# Notes on a minibinder for the aspartate carbamoyltransferase regulatory chain

## The target and the starting design

The target was the regulatory chain of aspartate carbamoyltransferase from Cuniculiplasma, possibly one domain of it. Every structure here was modelled, and every verdict on binding reflects predicted interface quality, with no laboratory evidence behind it.

Target sequence: MSEEKVLKINKISDGIVIDHINPGAALEVLSVLKINGRDKLTVSVLMNVPSKKDGTKDIVKVENRKLAKKELDLISIVSPNATINVIEKFEIKEKFSVRIPREVRSIIKCSNQNCVTNSKEPVESSFKIEIEKNSEKFRCHYCERTMDIKEVRESLMK

The binder was a 63-residue minibinder.

Starting design: EIEVVVEVSNFPDEFEIHRSSNHIIIIINFPGIRIIIVAPRDASEDSLDKFLEELLKFLKRPQ

The predicted pose of the binder on its target:
Amino acid sequence: MSEEKVLKINKISDGIVIDHINPGAALEVLSVLKINGRDKLTVSVLMNVPSKKDGTKDIVKVENRKLAKKELDLISIVSPNATINVIEKFEIKEKFSVRIPREVRSIIKCSNQNCVTNSKEPVESSFKIEIEKNSEKFRCHYCERTMDIKEVRESLMK
Amino acid sequence: EIEVVVEVSNFPDEFEIHRSSNHIIIIINFPGIRIIIVAPRDASEDSLDKFLEELLKFLKRPQ
Repeated sequence: MSEEKVLKINKISDGIVIDHINPGAALEVLSVLKINGRDKLTVSVLMNVPSKKDGTKDIVKVENRKLAKKELDLISIVSPNATINVIEKFEIKEKFSVRIPREVRSIIKCSNQNCVTNSKEPVESSFKIEIEKNSEKFRCHYCERTMDIKEVRESLMK
Repeated sequence: EIEVVVEVSNFPDEFEIHRSSNHIIIIINFPGIRIIIVAPRDASEDSLDKFLEELLKFLKRPQ
């Protein structure tokens, strides 16, 4: 398949483009989107693309997909500099940067095995995100255990 | 609502690999999903292999 044919296949009529992903982080982005074969998707991953902002970047394009708030929160955690482009009819209809929220529910598993959110009780996880010295701290609402962003990202990949 | 766990038990027998002057293009076709990877021509073979291995693990994960 020629380069021109692949570039033609990569044109998105409708879907999302996740831009300005930290180089090497495209896989983490894909993992939090829980992509599977049911959706008849075309996914394009562009690795180590030149970027005026960051030197190089990764880009993920997913056809026929929309992102929910929960997915945007997940992306913000694994790639906080990412830009979301919503494409409709080959045009950018929305463009925005992800933001790490002040609070997240149900997306992070608490590291405390004894937390009520890790039991059979119907209690969803809840974390408050605080920024200290340019570092994110995730504090569990129920047991007050904290997790740093490295721990959270590792938990999301499991 | 029914959650379908997709196990990619049949790894594709071949990837399509295309090289141009500026890029390496890898096309992977699974039932229901097409993945196109575009990397710089000078991307290391080791980095691409690691990426592909990890990608295939994520695609084979039960939901």

Its third strand, residues 33 to 40, lay along the target strand T42 to M47, joined to it by backbone hydrogen bonds. Side chains from that strand also reached the target: I33 packed on I35, G37 and L41, and I36 on I9 and S44. The binder's helix covered a greasy patch, with F51 against L27 and M47, and F58 against S31. At the edges, S20 hydrogen-bonded to E3 of the target, and R61 to the backbone of M157.

Each design below changed the current lead, which was replaced only when a variant was predicted to be better.

## P31->I

For the P31->I variant, binding to the target probably persisted unchanged, and the current lead stayed as it was. P31 sat in the loop before strand 3 and made only slight contact with G37 of the target. I31 did no more. With so little contact at stake, a greasier side chain probably had little to act on.

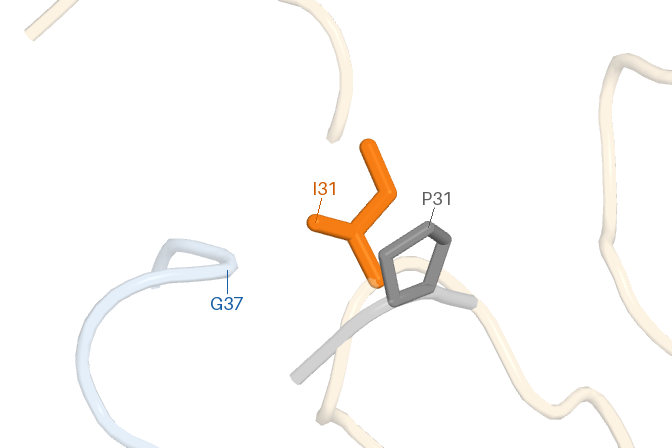
The P31->I substitution near G37 of the target, with the old side chain in gray, the new one in orange and the target's residues in blue. Only one of the repeated predictions is pictured each time, with dashes for its possible hydrogen bonds; the text counts only contacts that most of the models share.

## I33->L and P62->N

In the variant carrying I33->L and P62->N, the binder's hold on the target was predicted to be stronger, and both substitutions were carried forward. L33, on strand 3, kept the packing on I35 and L41 but lost that on G37. Near the end of the helix, P62 had made no steady contact, whereas N62 packed on K34. The polar N62 plausibly suited this exposed, charged neighbor better, but the two substitutions were not separated.

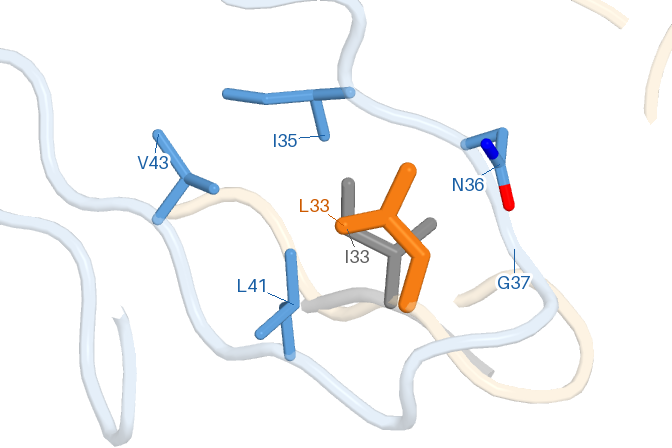
The I33->L substitution among I35, N36, G37, L41 and V43 of the target.

## F51->L

Variant F51->L behaved as a compromised binder in the predictions, so it was set aside. In the current lead, F51 faced out from the helix onto L27, V45 and M47 of the target. For L51 the model gave no reliable placement, so its contacts cannot be compared. The likely reason is size: leucine is smaller than phenylalanine and has no aromatic ring to cover these three greasy residues.

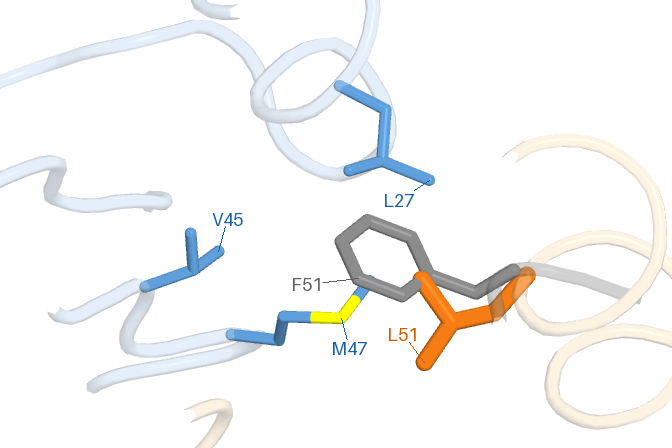
The F51->L substitution facing L27, V45 and M47 of the target.

## R34->M

It seems from the modelling that the R34->M variant would bind the target about as strongly as the current lead, which was kept. R34, on strand 3, paired through its backbone with L41 and V43 and laid its side chain on T42. M34 did all of this too. Because the backbone pairing does not depend on the side chain, the loss of a positive charge probably mattered little.

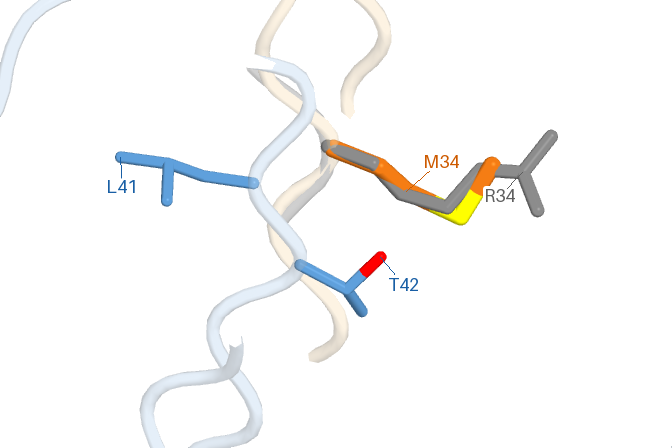
The R34->M substitution beside L41 and T42 of the target.

## S21->Y and P40->W

For the variant with S21->Y and P40->W, binding to the target probably deteriorated, and neither substitution was kept. S21, in a loop, had only brushed E3 of the target, while P40, at the end of strand 3, packed on M47 and N48. The model placed neither new side chain dependably. Two bulky aromatics may have been hard to fit, but the trial cannot say which did the harm.

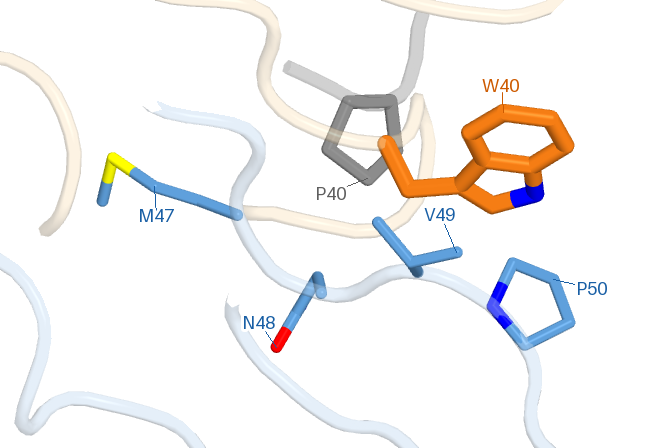
The P40->W substitution near M47, N48, V49 and P50 of the target.

## H23->K, P31->R, G32->R and I36->T

In the variant combining H23->K, P31->R, G32->R and I36->T, the binder's hold on the target was predicted to be far weaker, and the current lead stood. Before the change, H23 had no steady contact and P31 only a slight one. G32 paired through its backbone with K40 and L41, and I36 packed on T42 and S44 while pairing with V43 and V45. The new side chains had no trustworthy position. Three added positive charges near R38 and K40 of the target may have been unfavorable, but four simultaneous substitutions hide the cause.

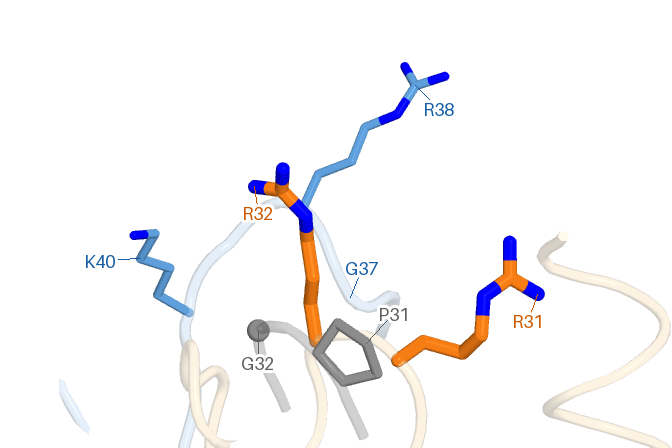
The G32->R and P31->R substitutions near G37, R38 and K40 of the target, with the variant laid onto the earlier design's pose.

## V38->D and F58->Y

Variant V38->D with F58->Y behaved as a binder equivalent to the current lead, by prediction, and was not carried forward. V38, on strand 3, paired with V45 and M47 and packed on L46. D38 kept all of that and also touched I9. On the helix, F58 had packed on L30 and S31, and Y58 kept only S31. The surviving backbone pairing may explain why a charged residue was tolerated at 38.

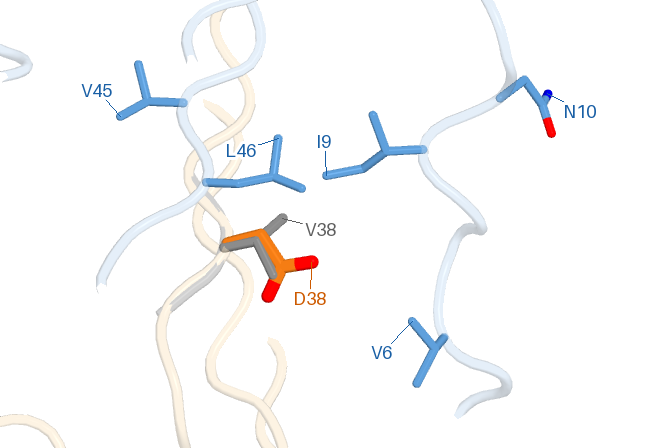
The V38->D substitution among V6, I9, N10, V45 and L46 of the target.

## P31->Q and R34->I

It seems that the variant with P31->Q and R34->I would bind the target more strongly than the current lead, so both substitutions were carried forward. Neither changed its own contacts: Q31 still only grazed G37, and I34 kept its backbone pairing and its place on T42. The pose shifted, however. V5 and V6 of the binder gained backbone hydrogen bonds with L7 of the target, L33 gained packing on N36, and G32 lost its bonds with K40 and L41. The contacts do not show which substitution helped, or why.

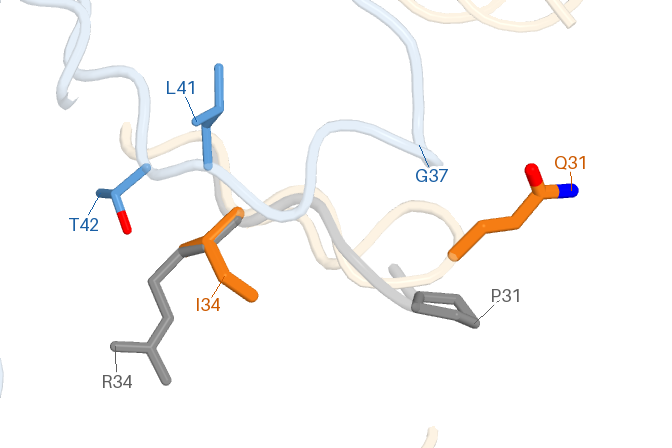
The R34->I and P31->Q substitutions near G37, L41 and T42 of the target.

## V4->E, L33->F, V38->I and F58->K

For the variant with V4->E, L33->F, V38->I and F58->K, binding to the target probably deteriorated badly, and the current lead was retained. V4 had bonded through its backbone with K8, L33 had packed on I35, N36 and L41, V38 on I9 and L46, and F58 on S31. None of the replacements was confidently placed. A larger ring at 33 and a charge at 58 are both plausible culprits, but the trial does not separate them.

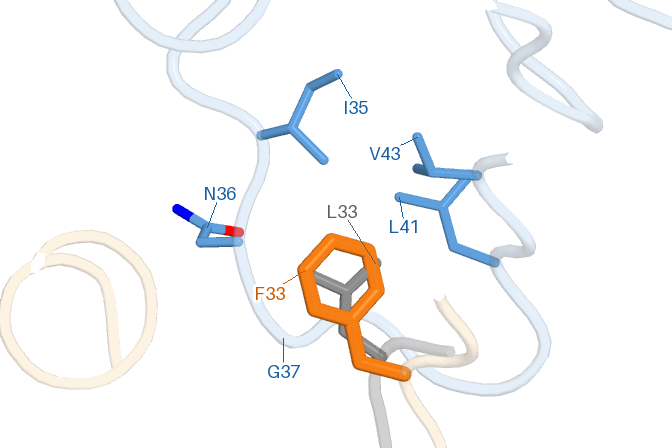
The L33->F substitution among I35, N36, G37, L41 and V43 of the target.

## I27->T

In the I27->T variant, the binder's hold on the target was predicted to be unchanged, and the current lead remained. I27, on strand 2, had packed on L7, and the smaller, more polar T27 made no steady contact. The pose also shifted: the backbone bonds of V5 and V6 with L7 disappeared, as did H18's packing on K5, while I25 gained packing on V6. That gain may have offset the losses.

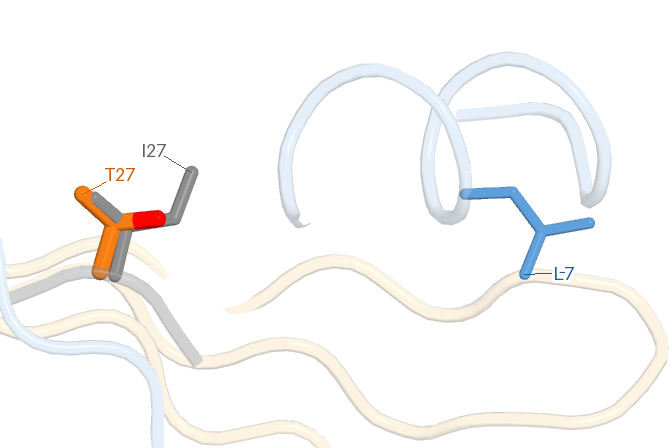
The I27->T substitution near L7 of the target.

## G32->R

Variant G32->R behaved as an improved binder in the predictions and became the current lead. G32 had made only light contact with G37, K40 and L41. R32 formed a backbone hydrogen bond with G37 and packed on R38 and K40, while F30 and Q31 also came to rest on G37. Since R32 shares its positive charge with R38 and K40, the benefit more likely came from its long side chain than from charge attraction.

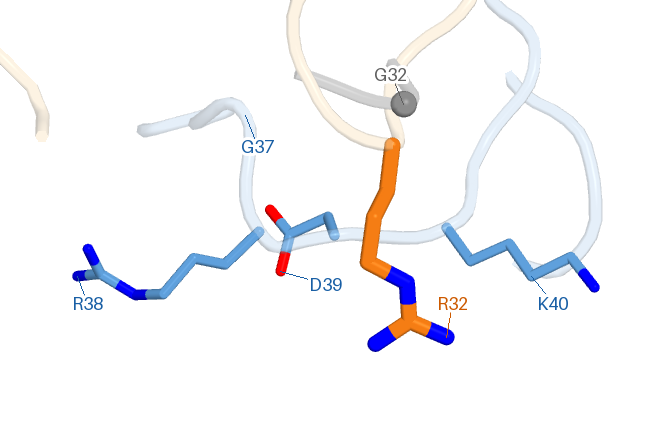
The G32->R substitution among G37, R38, D39 and K40 of the target.

## L48->F

It seems that the L48->F variant would bind the target less strongly than the current lead, which was kept. L48, at the start of the helix, had scarcely met M47, and F48 packed on it properly. Yet the pose shifted, and N62 lost both its hydrogen bond to the backbone of I35 and its packing on N36. The larger ring may have gained its own contact at the expense of the helix's far end.

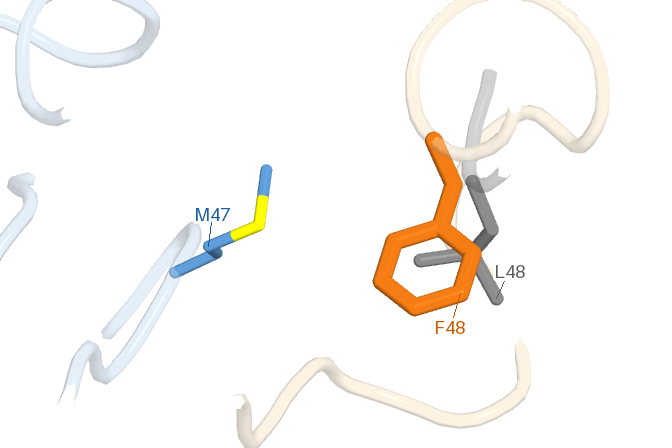
The L48->F substitution beside M47 of the target.

## V4->E, R32->E, I34->H and F58->V

For the variant with V4->E, R32->E, I34->H and F58->V, binding to the target probably improved, and all four substitutions were carried forward. E4 lost V4's packing on K5. E32, H34 and V58 kept the contacts of the residues they replaced: E32 with G37, R38 and K40, H34 with L41, V43 and T42, and V58 with L30 and S31. One plausible contribution is E32's negative charge beside the positive R38 and K40, though the substitutions were never tested apart.

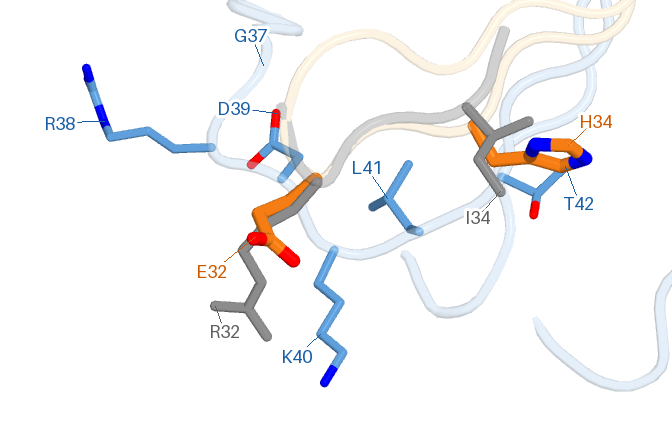
The R32->E and I34->H substitutions among G37, R38, D39, K40, L41 and T42 of the target.

## I36->T

In the I36->T variant, the binder's hold on the target was predicted to be weaker, so I36 stayed. I36 had packed on I9, T42 and S44 and paired through its backbone with V43 and V45. T36 kept the pairing but lost all the packing. As this was the only substitution, the loss can be put down to it, probably because threonine is smaller and more polar.

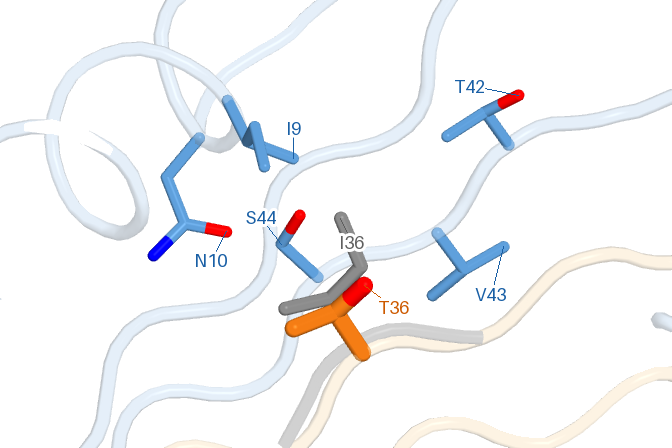
The I36->T substitution among I9, N10, T42, V43 and S44 of the target.

## I25->V, H34->F, P40->R and Q63->R

Variant I25->V, H34->F, P40->R and Q63->R behaved as a badly compromised binder in the predictions, and the current lead stood. V25 lost I25's packing on V6, F34 lost H34's packing on T42, and R40 still packed on N48. R63 lost Q63's packing on N36 and its hydrogen bond to the backbone of G37. Greater bulk at 34 and 63 may have disturbed the fit, but the blame cannot be divided.

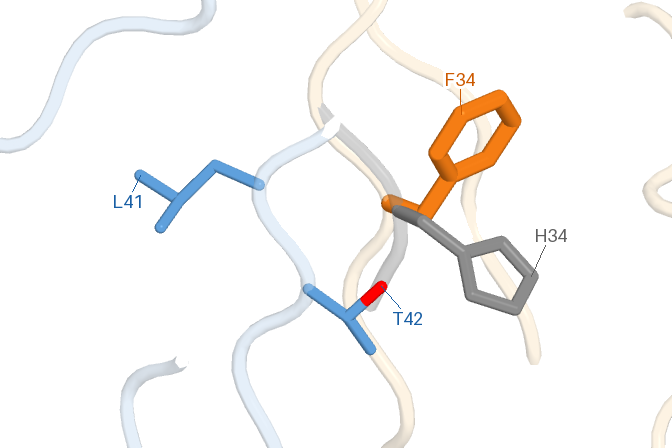
The H34->F substitution beside L41 and T42 of the target.

## I25->V and R61->K

It seems that the variant with I25->V and R61->K would bind the target about as strongly as the current lead, which was left in place. V25 gave up the packing on V6 and only skimmed M1. On the helix, K61 kept R61's hydrogen bond to the backbone of M157, added one to that of K158, and packed on K158. Both residues are positively charged, which may be why the exchange cost little.

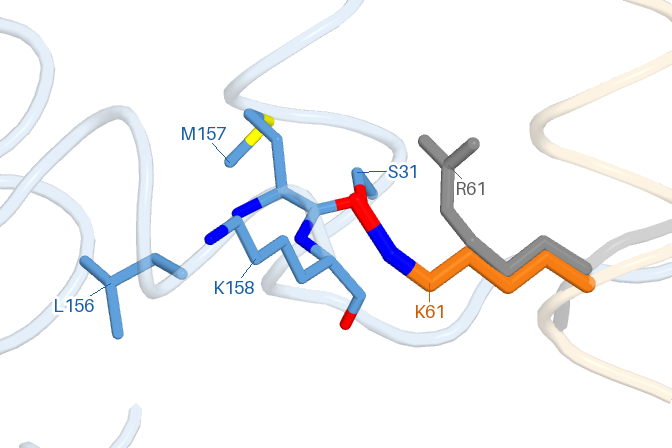
The R61->K substitution near S31, L156, M157 and K158 of the target.

## The overall best design

The overall best was the variant that introduced E4, E32, H34 and V58, built on L33, N62 and Q31 from earlier leads. It was predicted to be far better than the starting design.

Final design: EIEEVVEVSNFPDEFEIHRSSNHIIIIINFQELHIIIVAPRDASEDSLDKFLEELLKVLKRNQ

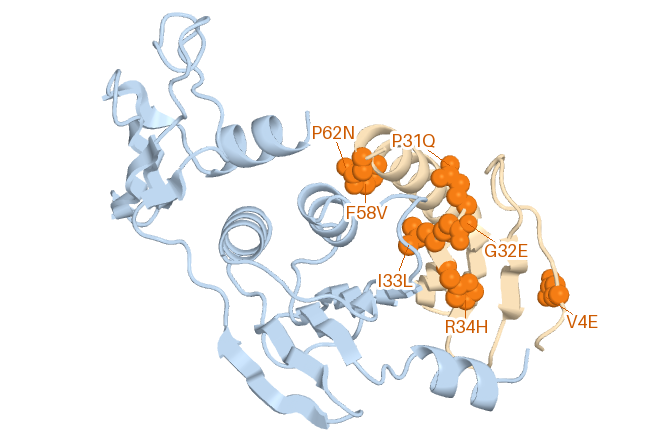
The whole final complex, with the target in pale blue, the binder in pale orange and the side chains that differ from the start as orange spheres.

## What this target wants from a binder

The predictions favor a strand laid along T42 to M47 of the target, with a greasy side chain at 36. I36->T kept the backbone pairing and still lost ground. At 33 they favor leucine, with some doubt, since leucine arrived with N62 and phenylalanine failed in company.

On the helix, they favor phenylalanine at 51 to cover L27, V45 and M47, and leucine rather than phenylalanine at 48. Position 58 accepted tyrosine and valine within mixed variants, while lysine appeared only in a much weaker one. An uncharged residue is therefore the safer choice there.

Position 32 favors a long side chain able to reach R38 and K40. Arginine alone helped, and glutamate came with a further gain, but arginine also appeared in the failed four-part variant, so its surroundings matter. Position 34 tolerated methionine, and isoleucine and histidine both arrived with gains. Polar N62 and Q63 suit the target's K34 to G37 stretch, and a positive residue at 61 suits the backbone near M157.

Positions 27 and 31 look forgiving. The predictions advise against aromatic bulk at 48, and, less certainly, at 33, 34 and 40.